Client: This site mixes oily side chains with polar and charged ones, so a binder has to displace water without stranding groups that need a partner. The target is PTS sugar transporter subunit IIA from Lactobacillales.

Its sequence is: MNLKQAFIENDSIRLGLSADTWQEAVQLAVQPLIDSGAVTSAYYDAIIASTEKYGPYYVLMPGMAMPHAEEGRGVTRNAFALVTLTKAVTFSAGKEVSFLLTLAATDPSIHTTVAIP

My starting design is an 82-residue minibinder: MSEEEIEKKEKLIRWAIKIIQVIAEELAEELLEDEDDDDEEINKILIKLLEILIEVLEKQGTDKEFIKKMKKKLKKAKKKFQ

The two are predicted to dock like this:
Amino acid sequence: MNLKQAFIENDSIRLGLSADTWQEAVQLAVQPLIDSGAVTSAYYDAIIASTEKYGPYYVLMPGMAMPHAEEGRGVTRNAFALVTLTKAVTFSAGKEVSFLLTLAATDPSIHTTVAIP
Amino acid sequence: MSEEEIEKKEKLIRWAIKIIQVIAEELAEELLEDEDDDDEEINKILIKLLEILIEVLEKQGTDKEFIKKMKKKLKKAKKKFQ
């Protein structure tokens, strides 16, 4: 898949957005996938619920989060979205995030394919 | 944090790094292809994205040869589009 075409057709890369809370940051990160039909709002709800239950487990390295739910609830097809924030947003334990890679997979037991190809 | 939870987090980090590496490499290949739609604004956004991905990987401090390769490709892409 051509990344230029994917950006145009799906608007899946959004740079320089703003959020005041971690919930807003996660909403912004999932929204491109909701807009394209790759996930439903149930996926956002699942990510929020998992974050409230387990903490922000998907803040994997300084400045970077990979929002996802352990189950593929609300996922229609494999996809990703990339969002950056102009100002880092603080998640719990003082973890600051300004880069969010949202991943959606229909079969989360096997991973790791970048949705673009 | 239990041993099981630590192992899950380590797997997730490895998975994220691998995904970012794949995205960065594919992005660099797209930018350096001779194909030409020449949408200058989209290419500038993608160059910025590639730069961010390389910075994230560099903070992890792993696979220095891959990072060196990607930085070289980034420089080439910047030259191609400005």

Consultant: None of these binders has been made or tested, so every structure and binding effect we discuss is a prediction. Each variant is compared with the working design, meaning the best one so far.

Client: Binder D38 sits in a loop, with no steady hold on the target. Is the binder worse after D38E than the starting design is?

Consultant: No, it is predicted to bind about the same. The longer glutamate just grazes target K4, and binder W15 loses its contact with target M66. Extending the same charge apparently adds little, so D38 stays.

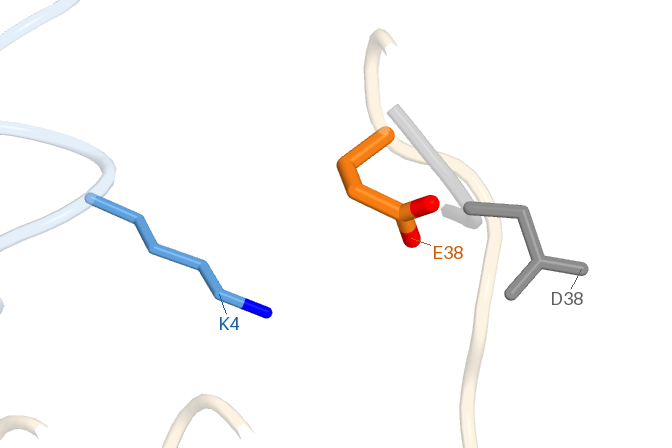
D38E beside target K4, with the old side chain gray, the new one orange and the target's residues blue. Each close-up shows one of several predicted models, with close polar atoms joined by dashes; the description keeps to bonds found in a majority of the models.

Client: Binder V22, in the first helix, also lacks a steady partner. Is V22M likely to strengthen binding?

Consultant: No, the prediction is neutral, and valine stays. The variant cannot be placed reliably on the target, so there are no contacts to interpret.

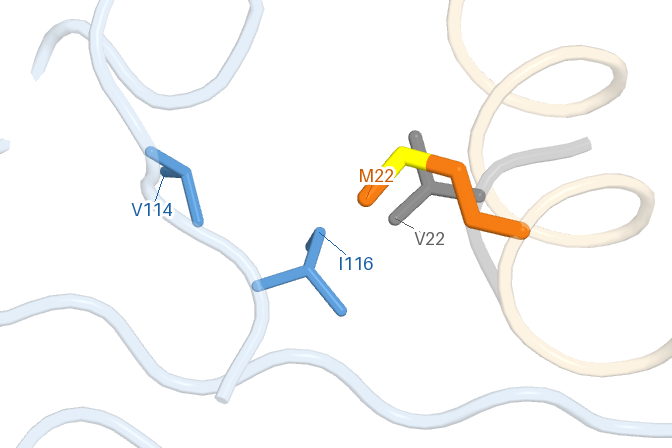
V22M with target V114 and I116.

Client: Binder K8, in the same helix, makes no consistent contact either. What is your verdict on K8R: tighter, looser or the same?

Consultant: The same, as computed. Arginine preserves the positive charge, which may be why, though its placement is uncertain. The substitution is not kept.

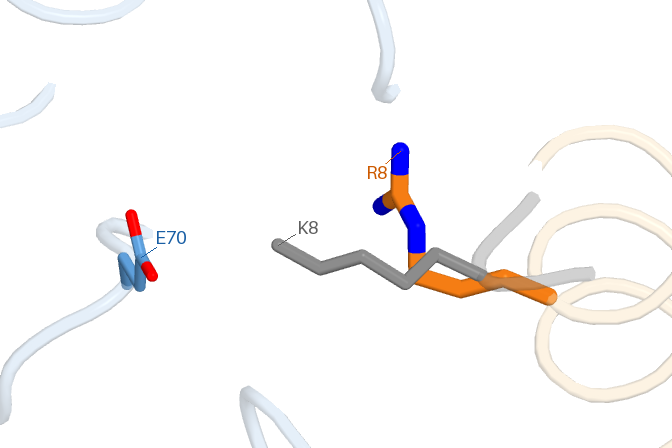
K8R with target E70.

Client: In the second helix, binder L49 rests against target I13 and L82. Is the L49Q variant an improvement?

Consultant: No, it is a predicted step backward, with no dependable bound arrangement. Those target strand residues are hydrophobic, and a glutamine amide would probably give up water there without finding hydrogen bonds in return.

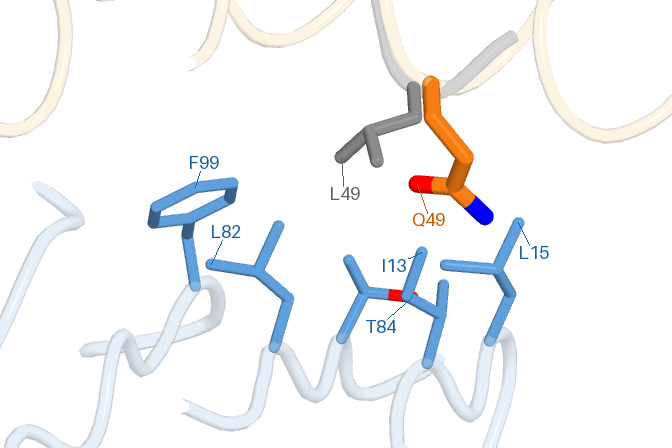
L49Q laid onto the earlier design's pose, with target I13, L15, L82, T84 and F99.

Client: Binder L27 in the first helix touches target L3, and binder L53 in the second touches target F99. Is binding worse after L27P and L53M together?

Consultant: Yes, it is predicted to be worse, and neither new side chain can be located with confidence. Proline lacks the backbone hydrogen that a helix relies on, so it is a suspect, but its effect cannot be separated from methionine's.

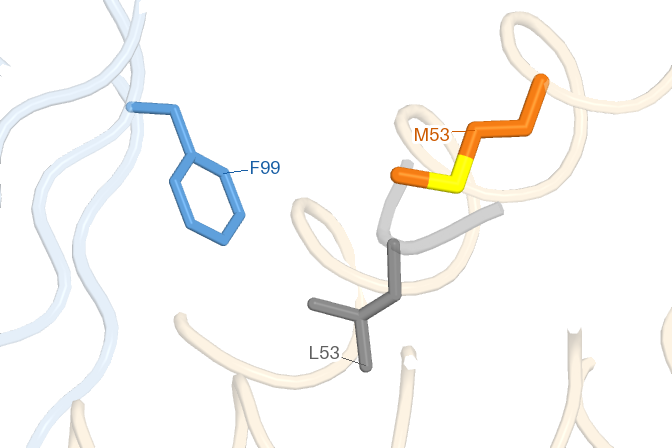
L53M laid onto the earlier design's pose, with target F99.

Client: Back to binder L49, against target I13 and L82. Is L49F likely to strengthen binding?

Consultant: Yes, that is the prediction, and this becomes the working design. The ring meets target F7, L82, F99 and L101, plausibly covering more hydrophobic surface. The whole binder also shifts: its E5 reaches target Y54, and its K9 leaves the like charge of target K95 for target Y54 and Y57. Binder L12 and W15 lose target L60 and M66 respectively, so the gain may reflect the overall rearrangement as much as the ring.

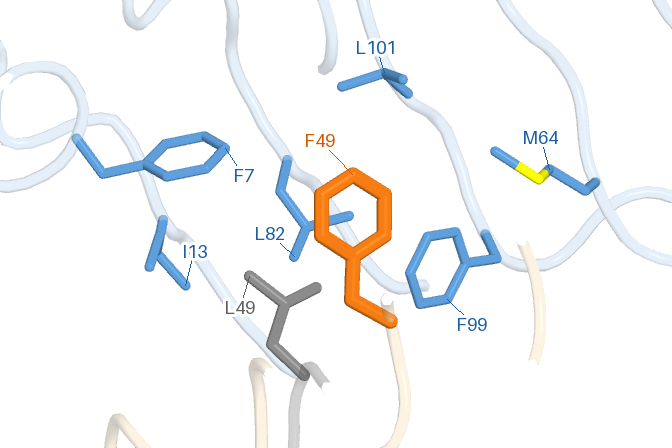
L49F with target F7, I13, M64, L82, F99 and L101.

Client: Binder K59, in the second helix, only brushes target M61 and P62. Is K59Y tighter, looser or the same?

Consultant: Much tighter, by prediction, and it is carried forward. Tyrosine lies against the target loop at L60, M61 and P62, while target M64 exchanges binder I52 for binder V56 as a partner. A broad ring probably covers this nonpolar loop better than a flexible, charged lysine can.

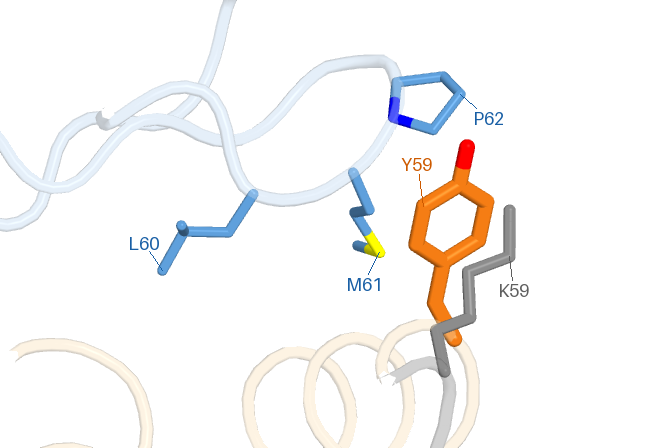
K59Y with target L60, M61 and P62.

Client: Binder Y59 now covers that loop, and binder E55, a turn away, leans on target M61. Is the variant with E55W and Y59L an improvement?

Consultant: No, it is a large predicted step backward. Tryptophan still meets target M61, but leucine only skims that residue and lets go of target L60 and P62. Binder W15 also loses target L103, and binder V56 loses target M64. Uncovering the loop is a plausible cause, though the tryptophan may share the blame.

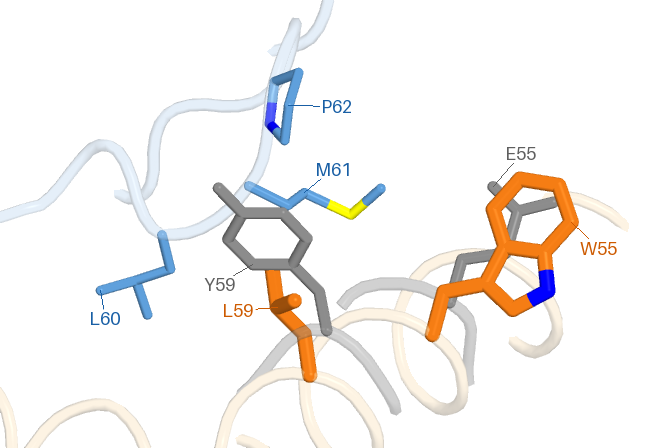
Y59L and E55W with target L60, M61 and P62.

Client: Binder K18, in the first helix, has no stable contact, while binder F49 touches target F7, L82, F99 and L101. Is binding worse after K18R with F49L?

Consultant: No, it is expected to be better, and both substitutions enter the working design. Arginine only grazes target T113, and leucine keeps target F7 and F99. Binder I19 gains target I116, and binder I52 gains target M61 and M64. The smaller side chain may let the helices settle differently, but this pair alone cannot assign the credit.

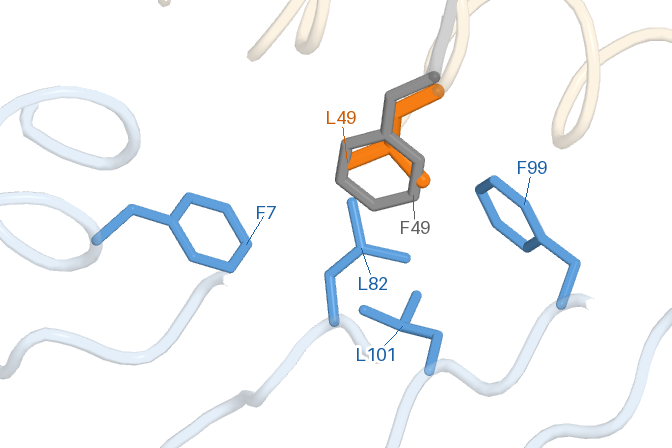
F49L with target F7, L82, F99 and L101.

Client: Binder K11, in the first helix, lightly touches target H111. Is K11P likely to strengthen binding?

Consultant: No, it is predicted to weaken it. Proline makes contact with target A115, but binder E5 loses target Y54. Distorting the helix probably costs more than the new contact returns.

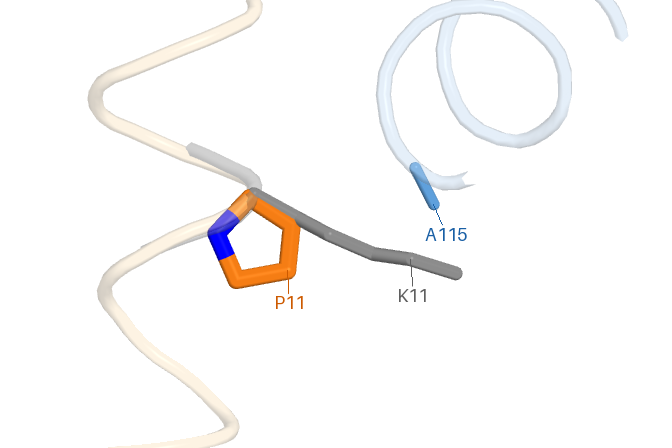
K11P with target A115.

Client: Binder L49 now sits against target F7 and F99. What is the verdict on L49E?

Consultant: Far looser, as modelled, with no trustworthy placement on the target. Burying a negative charge among hydrophobic side chains is likely to be costly, which agrees with the milder setback from uncharged glutamine.

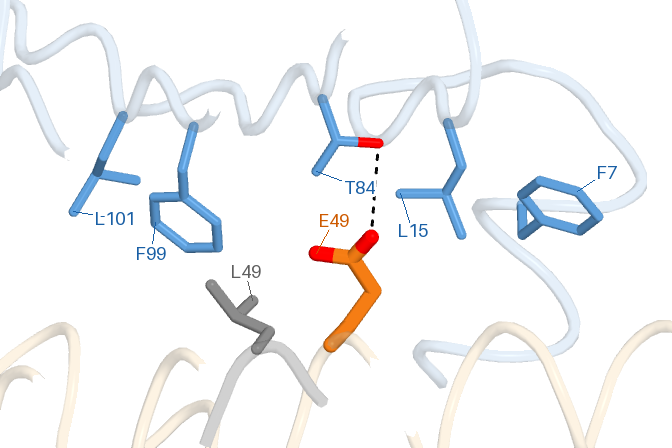
L49E with target F7, L15, T84, F99 and L101.

Client: The binder's M1, in its opening loop, rests on target Y54. Does M1Q improve on the working design?

Consultant: No, predicted binding is on par, so methionine stays. Glutamine makes only glancing contact with target K53 and Y54, suggesting that packing at this chain end matters little.

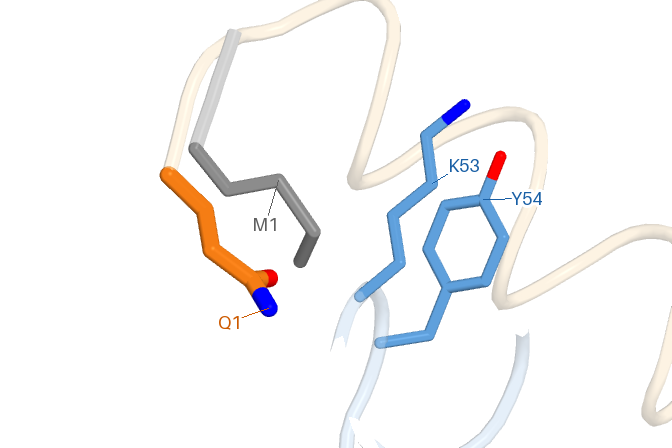
M1Q with target K53 and Y54.

Client: Binder W15, in the first helix, contacts target H68, L103, A105 and P108. Is the binder worse after W15Y?

Consultant: No, it is expected to bind about equally. Tyrosine keeps target H68 and L103 and reaches target I110, while binder I19 loses target I116. Either aromatic side chain seems to serve, and tryptophan remains.

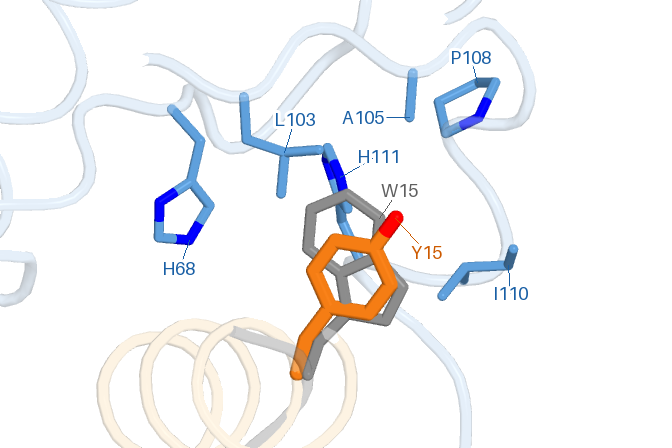
W15Y with target H68, L103, A105, P108, I110 and H111.

Client: Binder L49 still touches target F7 and F99. With binder R18 and Y59 present, is L49F likely to strengthen binding?

Consultant: No, here it weakens predicted binding, so leucine stays. The ring adds target L82 and L101, and binder D38 forms a salt bridge with target K4. However, binder I19, I42 and I52 lose target I116, K4 and M61 respectively. The bulk that helps the starting design may now interfere with packing elsewhere. This variant also isolates position 49, supporting a real contribution from leucine in the earlier pair.

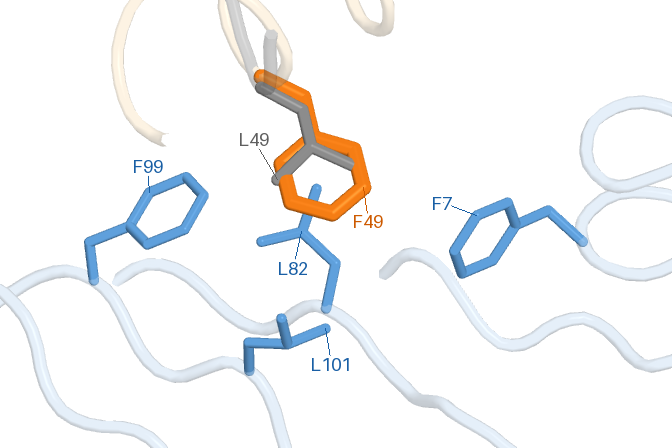
L49F with target F7, L82, F99 and L101.

Client: Binder E26, in the first helix, skims target M1 and L3. Binder Q60, in the second, hydrogen-bonds to the backbone of target L60. Is E26I with Q60M tighter, looser or the same?

Consultant: Much looser, in the prediction. Isoleucine settles on target L3 and methionine on target M61, but the hydrogen bond is gone. Although binder L49 gains target L82, binder K8, L12 and W15 lose their packing with target Y54, E70 and A105 respectively. The added oily contact may not repay those losses, though neither substitution can be blamed alone.

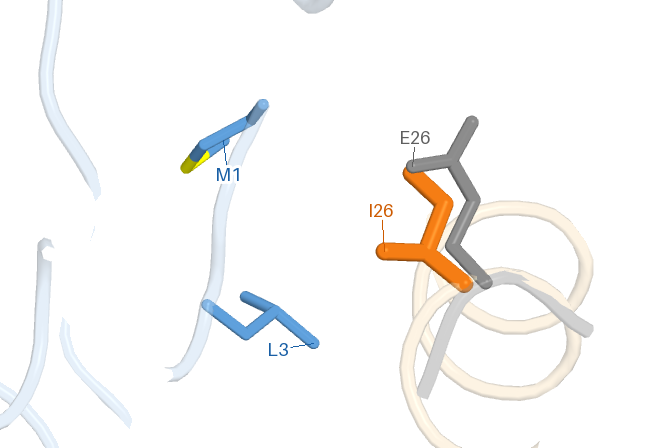
E26I with target M1 and L3, the old binder laid onto the new pose.

Client: Binder R18 just reaches target T113. Is the R18Q variant an improvement?

Consultant: No, it is computed to be on par, and arginine stays. Glutamine brushes target T112 instead, so a positive charge seems unnecessary here.

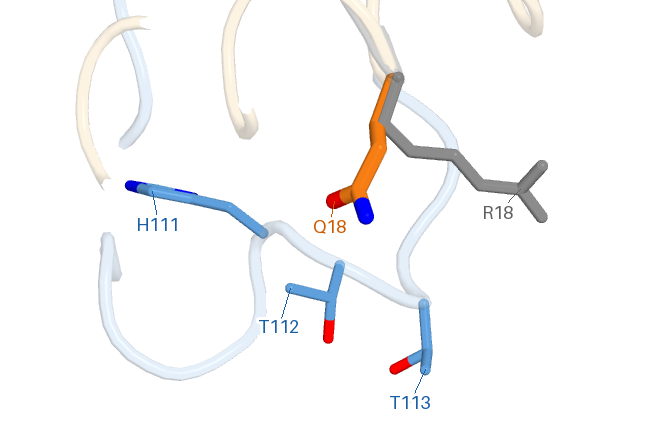
R18Q with target H111, T112 and T113.

Client: Binder L12, in the first helix, lies against target Y54, Y57 and E70, with a backbone hydrogen bond to target H68. Is binding worse after L12F?

Consultant: No, modelled binding is about the same, and leucine is retained. The ring contacts target Y57, Y58, L60, M66 and H68. Nearby packing is reshuffled, with gains for binder E4 and K8 and losses for binder K9, I13 and W15. Binder K9 also returns near the like charge of target K95. These changes appear to cancel.

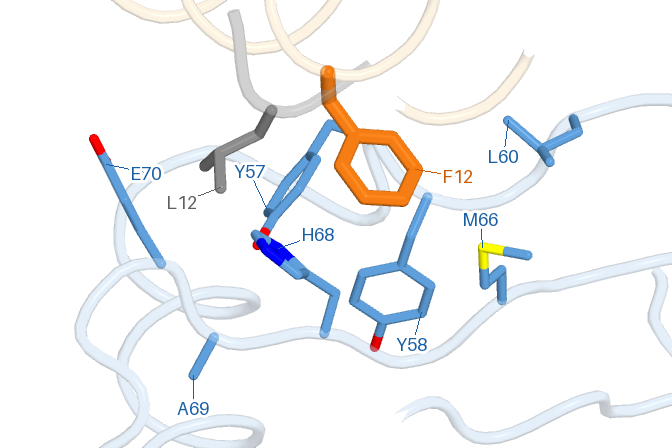
L12F with target Y57, Y58, L60, M66, H68, A69 and E70.

Client: Binder I52, in the second helix, nestles against target M61, M64 and F99. Is I52Y likely to strengthen binding?

Consultant: No, weaker binding is expected. Tyrosine has the same partners, so the contacts do not explain the result. Its bulk or its hydroxyl may suit this oily spot poorly.

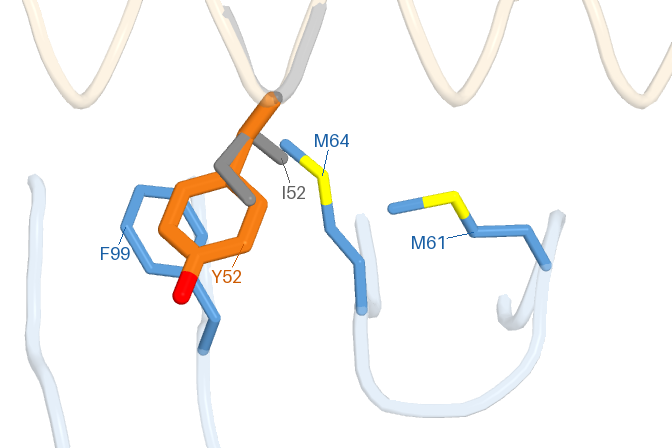
I52Y with target M61, M64 and F99.

Client: Binder N43, in the same helix, hydrogen-bonds to target K4. What is your verdict on N43M?

Consultant: Looser, by prediction. Methionine touches target K4 but does not replace the hydrogen bond. That lysine also loses its salt bridge to binder D34 and its packing with binder I42, and binder I52 loses target M61. Asparagine probably helps organize the contacts around the lysine's charge.

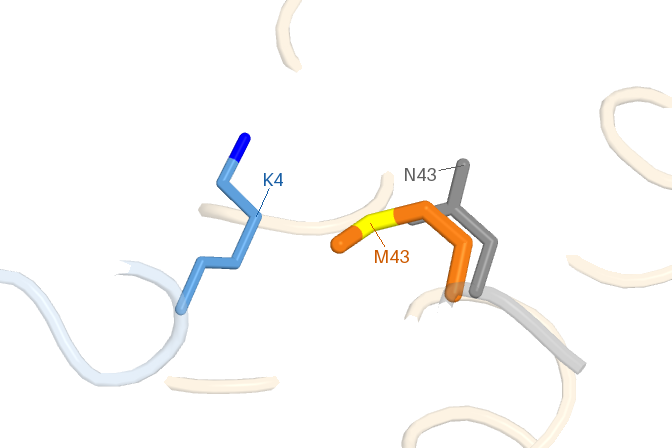
N43M with target K4.

Client: Which design comes out best overall?

Consultant: The one carrying K18R and K59Y, with position 49 back at leucine. It is predicted to bind far better than the start, and its modelled interface is confident.

Its sequence is: MSEEEIEKKEKLIRWAIRIIQVIAEELAEELLEDEDDDDEEINKILIKLLEILIEVLEYQGTDKEFIKKMKKKLKKAKKKFQ

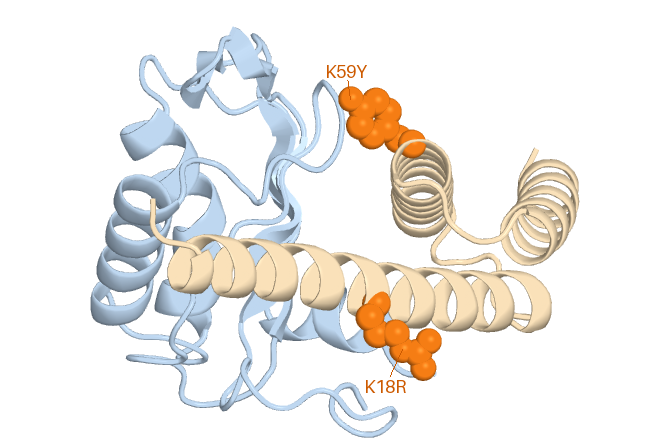
The whole final complex, with the target pale blue, the binder pale orange and the side chains changed by K18R and K59Y as orange spheres.

Client: So what does this target want from a binder?

Consultant: The predictions favor two helices presenting a hydrophobic face, with polar partners at particular points. The clearest gain is tyrosine at binder position 59, over target L60, M61 and P62. Position 49 calls for a nonpolar side chain against target F7 and F99, with leucine preferred to phenylalanine in the final setting, and position 52 does better with isoleucine than tyrosine. On the binder's first helix, position 15 accepts tryptophan or tyrosine and position 12 leucine or phenylalanine, while positions 1 and 18 tolerate glutamine.

They also favor keeping binder N43 and D34 around target K4 and, less certainly, binder Q60 against the backbone of target L60. They argue against polar or charged side chains at binder position 49, proline within the first helix, and trading a hydrogen bond for an oily contact.